Mutational analysis of a nanobody against a DUF1801 domain-containing protein

The target is a DUF1801 domain-containing protein from an Ignavibacteria bacterium.

Target sequence: METKTTTIDQYLKTVDADKRRVLEDIRSSIRALVPDAVECINYGVPTFKLNGKNLIHFAAAKNHCSLFPGPGAIAAFSEELTAFATSKGTIRFTVESPLPKSLVRKIVKHLVEKTSSRA

Starting nanobody, numbered sequentially along the chain: QVQLVESGGGLVQAGGSLRLSCAASGIDIDDYAFGWYRQAPGKERELVAGILHDEELEYYADSVKGRFTISRDNAKNTVYLQMNSLKPEDTAVYYCAATDMDDLEEHYWGQGTQVTVSS

Predicted complex (target, then binder):
Amino acid sequence: METKTTTIDQYLKTVDADKRRVLEDIRSSIRALVPDAVECINYGVPTFKLNGKNLIHFAAAKNHCSLFPGPGAIAAFSEELTAFATSKGTIRFTVESPLPKSLVRKIVKHLVEKTSSRA
Amino acid sequence: QVQLVESGGGLVQAGGSLRLSCAASGIDIDDYAFGWYRQAPGKERELVAGILHDEELEYYADSVKGRFTISRDNAKNTVYLQMNSLKPEDTAVYYCAATDMDDLEEHYWGQGTQVTVSS
Repeated sequence: METKTTTIDQYLKTVDADKRRVLEDIRSSIRALVPDAVECINYGVPTFKLNGKNLIHFAAAKNHCSLFPGPGAIAAFSEELTAFATSKGTIRFTVESPLPKSLVRKIVKHLVEKTSSRA
Repeated sequence: QVQLVESGGGLVQAGGSLRLSCAASGIDIDDYAFGWYRQAPGKERELVAGILHDEELEYYADSVKGRFTISRDNAKNTVYLQMNSLKPEDTAVYYCAATDMDDLEEHYWGQGTQVTVSS
């Protein structure tokens, strides 16, 4: 049986200590902003779900870390993201140049509003 | 119209190798995460390998780690699964699936390709 990476805690134990600290900061920010979000692992990476749908993912790669907020969020924050490498649905950052906490909070709030947009 | 076409399945002796291909049309594979799933008769479908649209991030189920490798060739718009050291337990229909990770309910699926590993 198995030592599987089935929780974010288990995932982060496999990550180098410097990357783990940066990703823990992101995880803590999401938990504080979205206490109803549920942690899980999707496609092998840490994921938060809200109301049964994926809210945001993050991961450690060999030479960087990634946040996966989706293409809509990346477009919405394009001016704030000029210092970071981005693709359609991914923001790359490093331990040396982490995403600012305020930017992470803004991105997460944006995603919550889109997920909860109903009046 | 989005189409995923798997190929490369067949009958192989235990210990052998196969390479599955998933040719995509109607989408650019750069925009999607891809998974290879398998389903044996009477069993639930399981994700065995995944590759995120951050192409340095790969996922493997414990049952296939070290034996299977997922990859993509953007020039051919094709995702591959290299399967080495095959076991009878790997016998299944293998499916390629694409998702943007923002909503896992919006998968595109191929028709599947049969892999049969004889002892």

All structures and binding outcomes here are computed predictions, with no measurements behind them.

1. L52A, L57F and Y59V alter CDR2, where Leu52 touches target Tyr43, Val45 and Phe68, Leu57 touches target Ala59, Ala61 and Phe68, and Tyr59 covers target Tyr43 and Gly44. Where these mutations are made, predicted affinity slips, and the starting design remains the running best. No reliable complex emerges, perhaps because hydrophobic packing is disrupted.

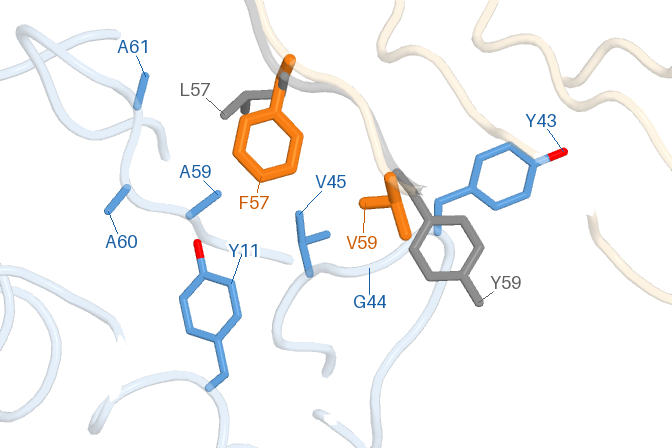
L57F and Y59V are overlaid on the earlier pose near target Tyr43, Gly44, Ala59 and Ala61, with old side chains gray, new ones orange and target residues blue. Here and below, any dashes link polar atoms that lie close in one sampled model; only those that persist from model to model count as bonds in the text.

2. H53W replaces a histidine that contacts target Phe68 and Gly89 and hydrogen-bonds to target Thr90. Here the mutation keeps predicted binding steady and is not retained. Tryptophan lies against target His57 and Phe68, possibly offsetting lost contacts, including the salt bridge from binder Glu105 to target Lys53.

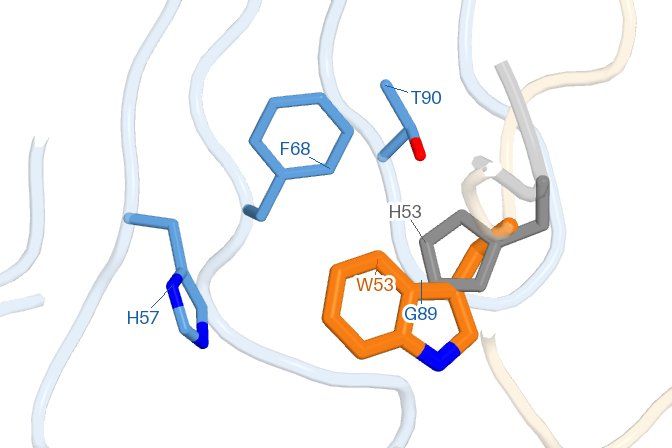
H53W is shown with target His57, Phe68, Gly89 and Thr90.

3. Y59Q and L104F replace the tyrosine over target Tyr43 and Gly44 and the CDR3 leucine against target Asn54. Modelled with the target, this mutant seems a weaker binder and is dropped. Its placement is uncertain, so contacts cannot explain the decline.

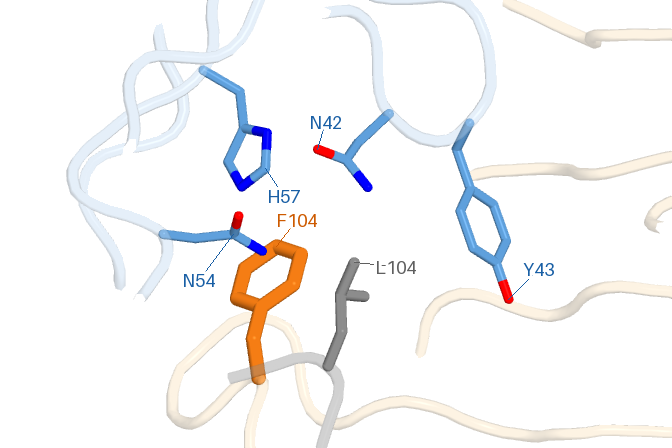
L104F is overlaid on the earlier pose near target Asn42, Tyr43 and Asn54.

4. D54L, E55Q and L104Y come together. Binder Asp54 hydrogen-bonds to target His64 and Ser66 and pairs with target Arg92; binder Glu55 has no stable partner, and Leu104 meets target Asn54. The combination is likely a setback and is discarded. No dependable pose results, though losing the aspartate's polar network is a plausible cause.

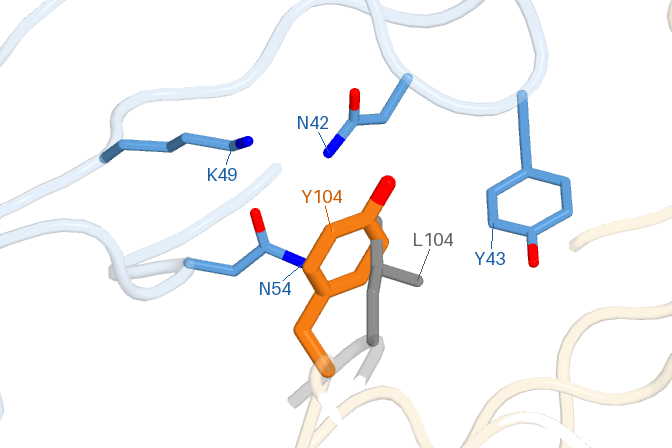
L104Y is shown with target Asn42, Tyr43, Lys49 and Asn54.

5. G35D, L52V and A97P change two small residues that graze target Tyr43 and the leucine against target Tyr43, Val45 and Phe68. With these mutations, computed affinity falls sharply below the running best. The complex cannot be modelled reliably; a buried charge or a proline might disturb the nanobody's fold.

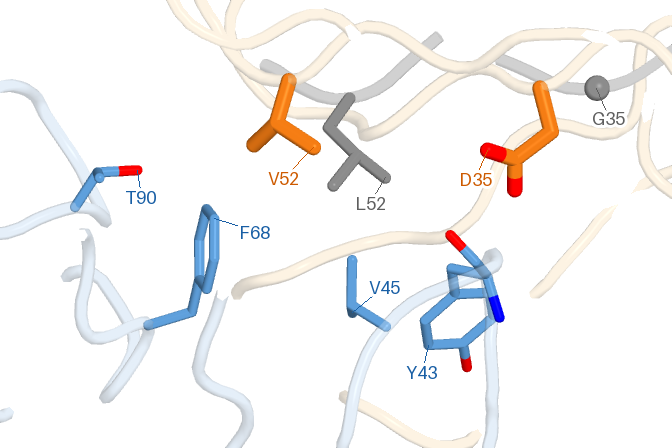
L52V and G35D appear with target Tyr43, Val45 and Phe68.

6. L104E alone replaces the leucine resting on target Asn54. Here the mutation raises predicted binding, giving a new running best. Glutamate hydrogen-bonds to target Asn42 and Asn54 and forms a salt bridge with target Lys49, while packing around target Tyr43 rearranges. This polar patch apparently prefers a hydrogen-bonding partner to a hydrophobic one.

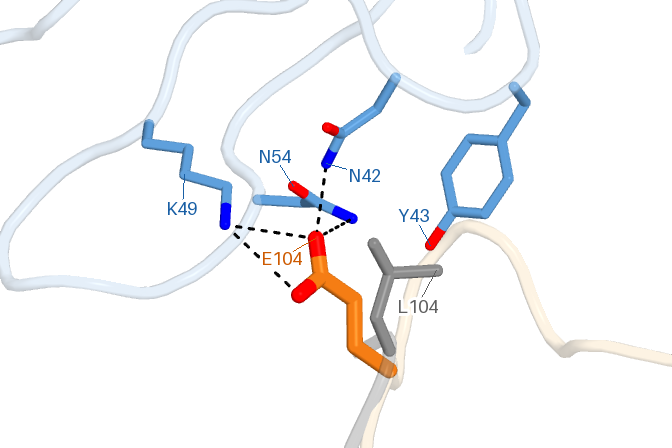
L104E is shown with target Asn42, Lys49 and Asn54.

7. D54R reverses the charge of the aspartate bonded to target His64, Ser66 and Arg92. In the modelled complex, this mutant seems to bind more weakly, and it is rejected. Arginine only brushes target Arg92, the polar bonds disappear and the binder shifts, consistent with repulsion between like charges.

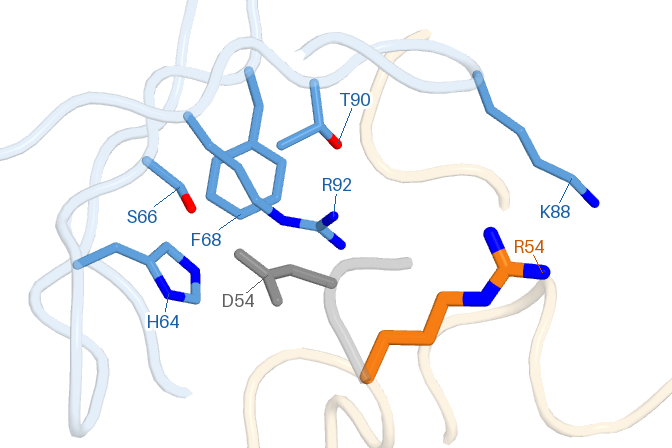
D54R appears with target His64, Ser66 and Arg92.

8. D31S, E55P and D102W remove three acidic side chains. Binder Asp31 pairs with target Lys88, Glu55 grazes target Arg92, and Asp102 scarcely reaches target His57, Phe68, Gly70 and Pro71. The set is likely an improvement and becomes the running best. Binder Trp102 packs against those last four residues plus target Pro69 and Gly89, and hydrogen-bonds to the target Phe68 backbone. Target Lys88 now hydrogen-bonds to binder Ser31 and pairs with binder Asp28 and Asp30. Burial of the large indole ring may drive the gain, but its effect is not isolated.

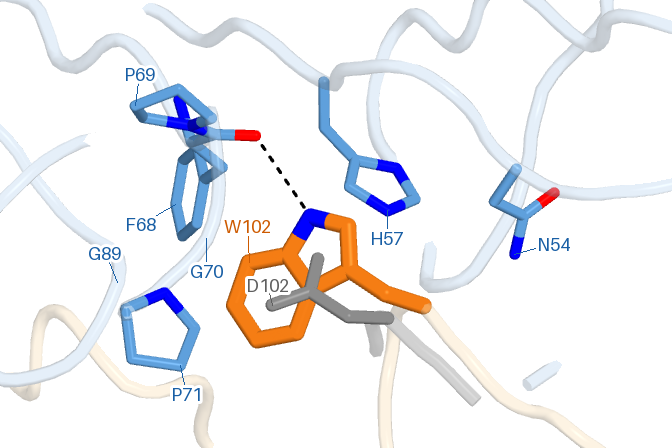
D102W is shown with target His57, Phe68, Pro69, Gly70 and Pro71.

9. D54E, W102T and E104F alter the aspartate paired with target Arg92, the tryptophan against target Phe68 and the glutamate paired with target Lys49. Where all three are made, expected affinity drops steeply, and the running best stands. No trustworthy pose is found, possibly because three anchoring points change at once.

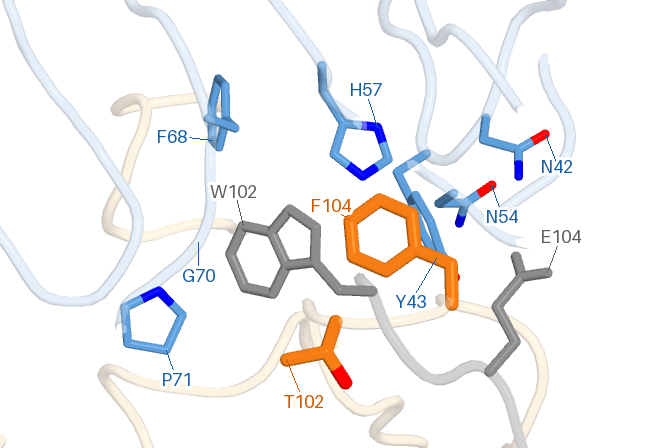
W102T and E104F are overlaid on the earlier pose near target Asn54, His57 and Phe68.

10. S31D, L57I and E106K change the serine bonded to target Lys88, the leucine on target Ala59, Ala61 and Phe68, and a glutamate without lasting contacts. Here predicted binding holds steady, and none is kept. Binder Asp31 gains a salt bridge to target Lys88 as binder Asp30 loses one, probably an even exchange. Isoleucine keeps only the alanine contacts.

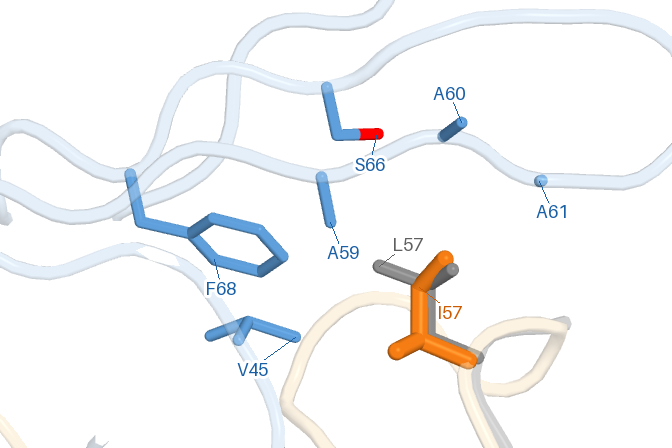
L57I appears with target Ala59, Ala61 and Phe68.

11. E106K alone reverses the charge of that unengaged CDR3 glutamate. The modelled mutant seems no different as a binder and is set aside. Lysine also finds no stable partner, suggesting that charge matters little here.

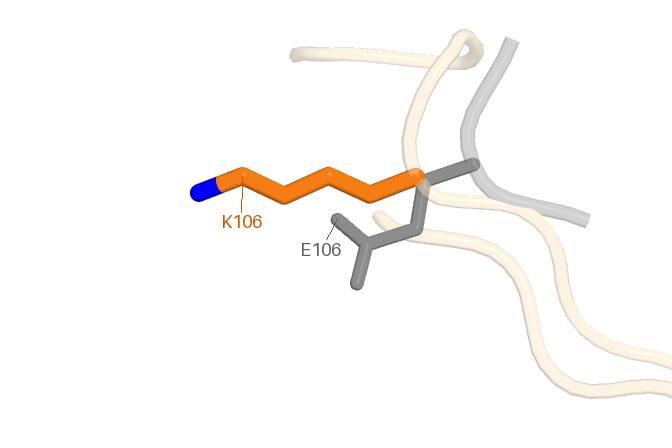
E106K is shown with no target residue close enough to draw.

12. E56D shortens a glutamate that touches and hydrogen-bonds to target His64. It is likely neutral and is not adopted. Aspartate keeps the packing but trades the hydrogen bond for a salt bridge to target Arg92, apparently of similar value.

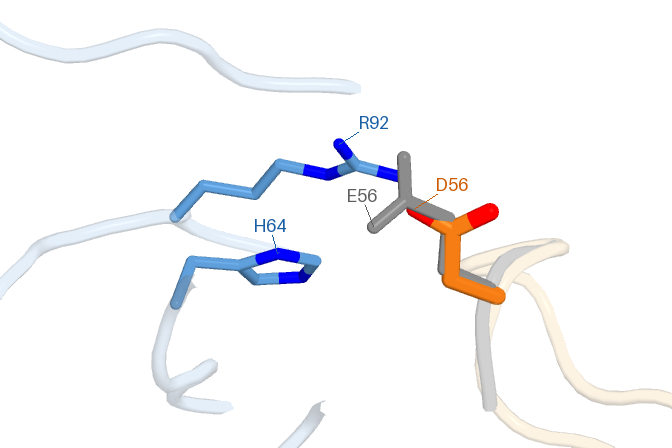
E56D appears with target His64 and Arg92.

13. E104S and E105D shorten neighboring glutamates, the first bonded to target Asn42, Tyr43, Asn54 and Lys49, the second now without a steady partner. Where both are made, predicted affinity climbs, and the mutant becomes the running best. Serine hydrogen-bonds to the target Gly52 backbone and touches target Lys53, while aspartate stays unengaged. A compact polar residue may fit more easily, but the contacts do not clearly explain the gain, and neither mutation is tested alone.

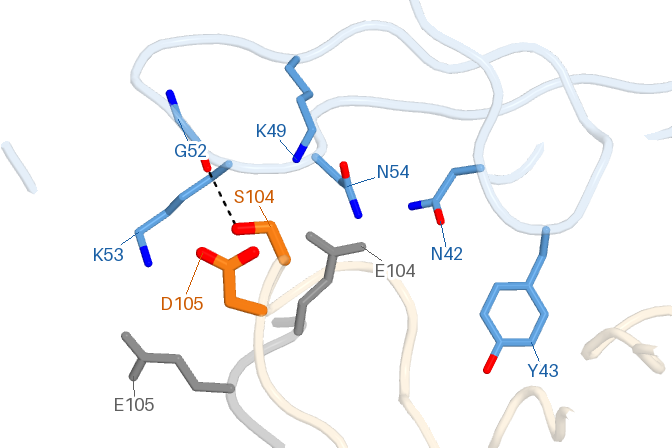
E104S and E105D are shown with target Lys49, Gly52, Lys53 and Asn54.

14. A33P replaces a CDR1 alanine lying against target Tyr43. Here the mutation greatly lowers computed binding and is rejected. Proline loses that contact, and binder Trp102 parts from target His57. The rigid ring and missing backbone NH may distort the binding surface.

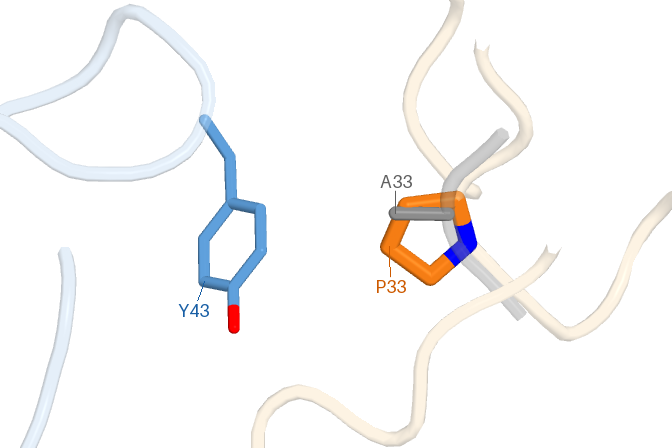
A33P appears with target Tyr43.

15. D30I, L57T and S104G replace the aspartate paired with target Lys88, the leucine on target Ala59, Ala61 and Phe68, and the serine bonded to target Gly52. Modelled in complex, this mutant seems a much weaker binder and is discarded. The nanobody shifts, isoleucine and glycine make no lasting contacts, and threonine retains only target Phe68. The losses probably add up.

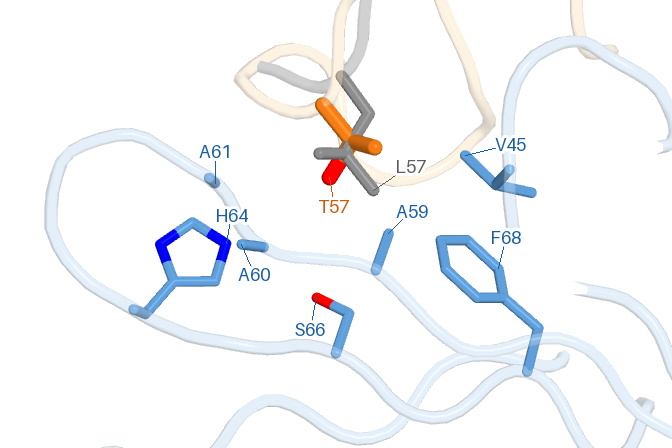
L57T is shown with target Ala59, Ala61 and Phe68.

16. I29V trims a CDR1 isoleucine with no stable target contact. It is likely a setback, so isoleucine stays. Valine is equally unengaged, and binder Glu56 even gains a hydrogen bond to target His64. The contacts leave the result unexplained; isoleucine may support the loop internally.

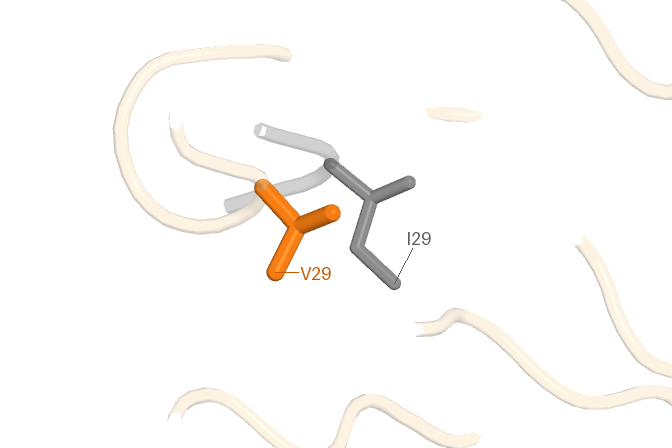
I29V is shown with no target residue close enough to draw.

17. S31D, T99K and S104E change a serine grazing target Lys88, a threonine against target Tyr43 and the serine at target Gly52 and Lys53. With these mutations, predicted affinity slips, and the running best stands. Binder Asp31 takes over target Lys88 from binder Asp30, Glu104 regains target Asn42, Lys49 and Asn54, and Lys99 still meets target Tyr43. The bulkier lysine or the loss of binder Ser104 could be responsible, but the effects are not separated.

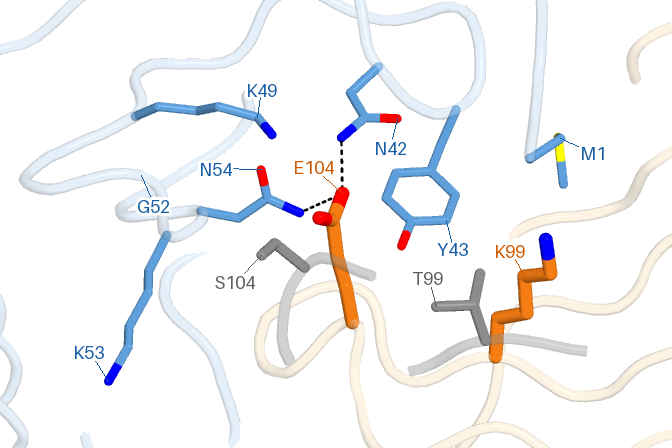
S104E and T99K appear with target Tyr43, Lys49, Gly52 and Asn54.

The best design overall is mutant 13, which carries D31S, E55P, D102W, L104S and E105D relative to the start. It is predicted to bind far better than the starting nanobody, with moderate confidence in the modelled interface.

Final sequence: QVQLVESGGGLVQAGGSLRLSCAASGIDIDSYAFGWYRQAPGKERELVAGILHDPELEYYADSVKGRFTISRDNAKNTVYLQMNSLKPEDTAVYYCAATDMWDSDEHYWGQGTQVTVSS

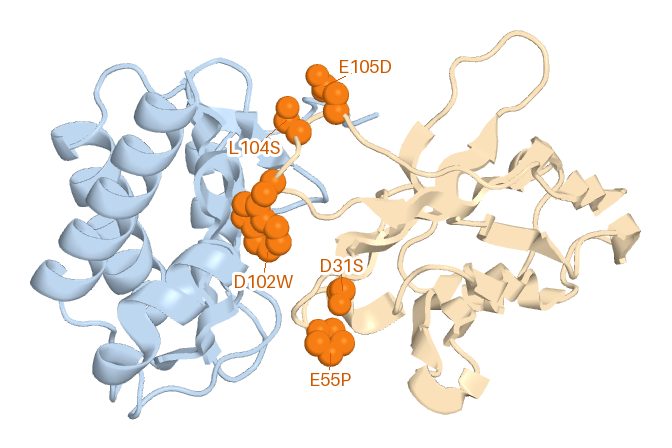
The final complex shows the target in pale blue, the binder in pale orange and side chains differing from the start as orange spheres.

The predictions favor a binder that covers target Tyr43 and Phe68 with closely fitting side chains. Binder Ala33, Tyr37, Leu47, Tyr59, Thr99 and Met101 surround the first, binder Leu57 meets the second, and binder Leu52 spans both. A large aromatic at binder position 102 appears to suit the surface between target His57 and Pro71, although it is only tested alongside other mutations.

Around this core, the models favor an aspartate at binder position 54 for target His64, Ser66 and Arg92, an acidic CDR1 residue near target Lys88, and a hydrogen-bonding residue at binder position 104, with Ser104 beside Asp105 faring best. H53W, E56D and E106K are tolerated without predicted gain. The predictions disfavor proline at binder position 33, arginine at 54 and valine at 29. From combined mutations only, they also argue against shrinking binder Leu52, Tyr59 or Trp102 and against an aromatic at 104.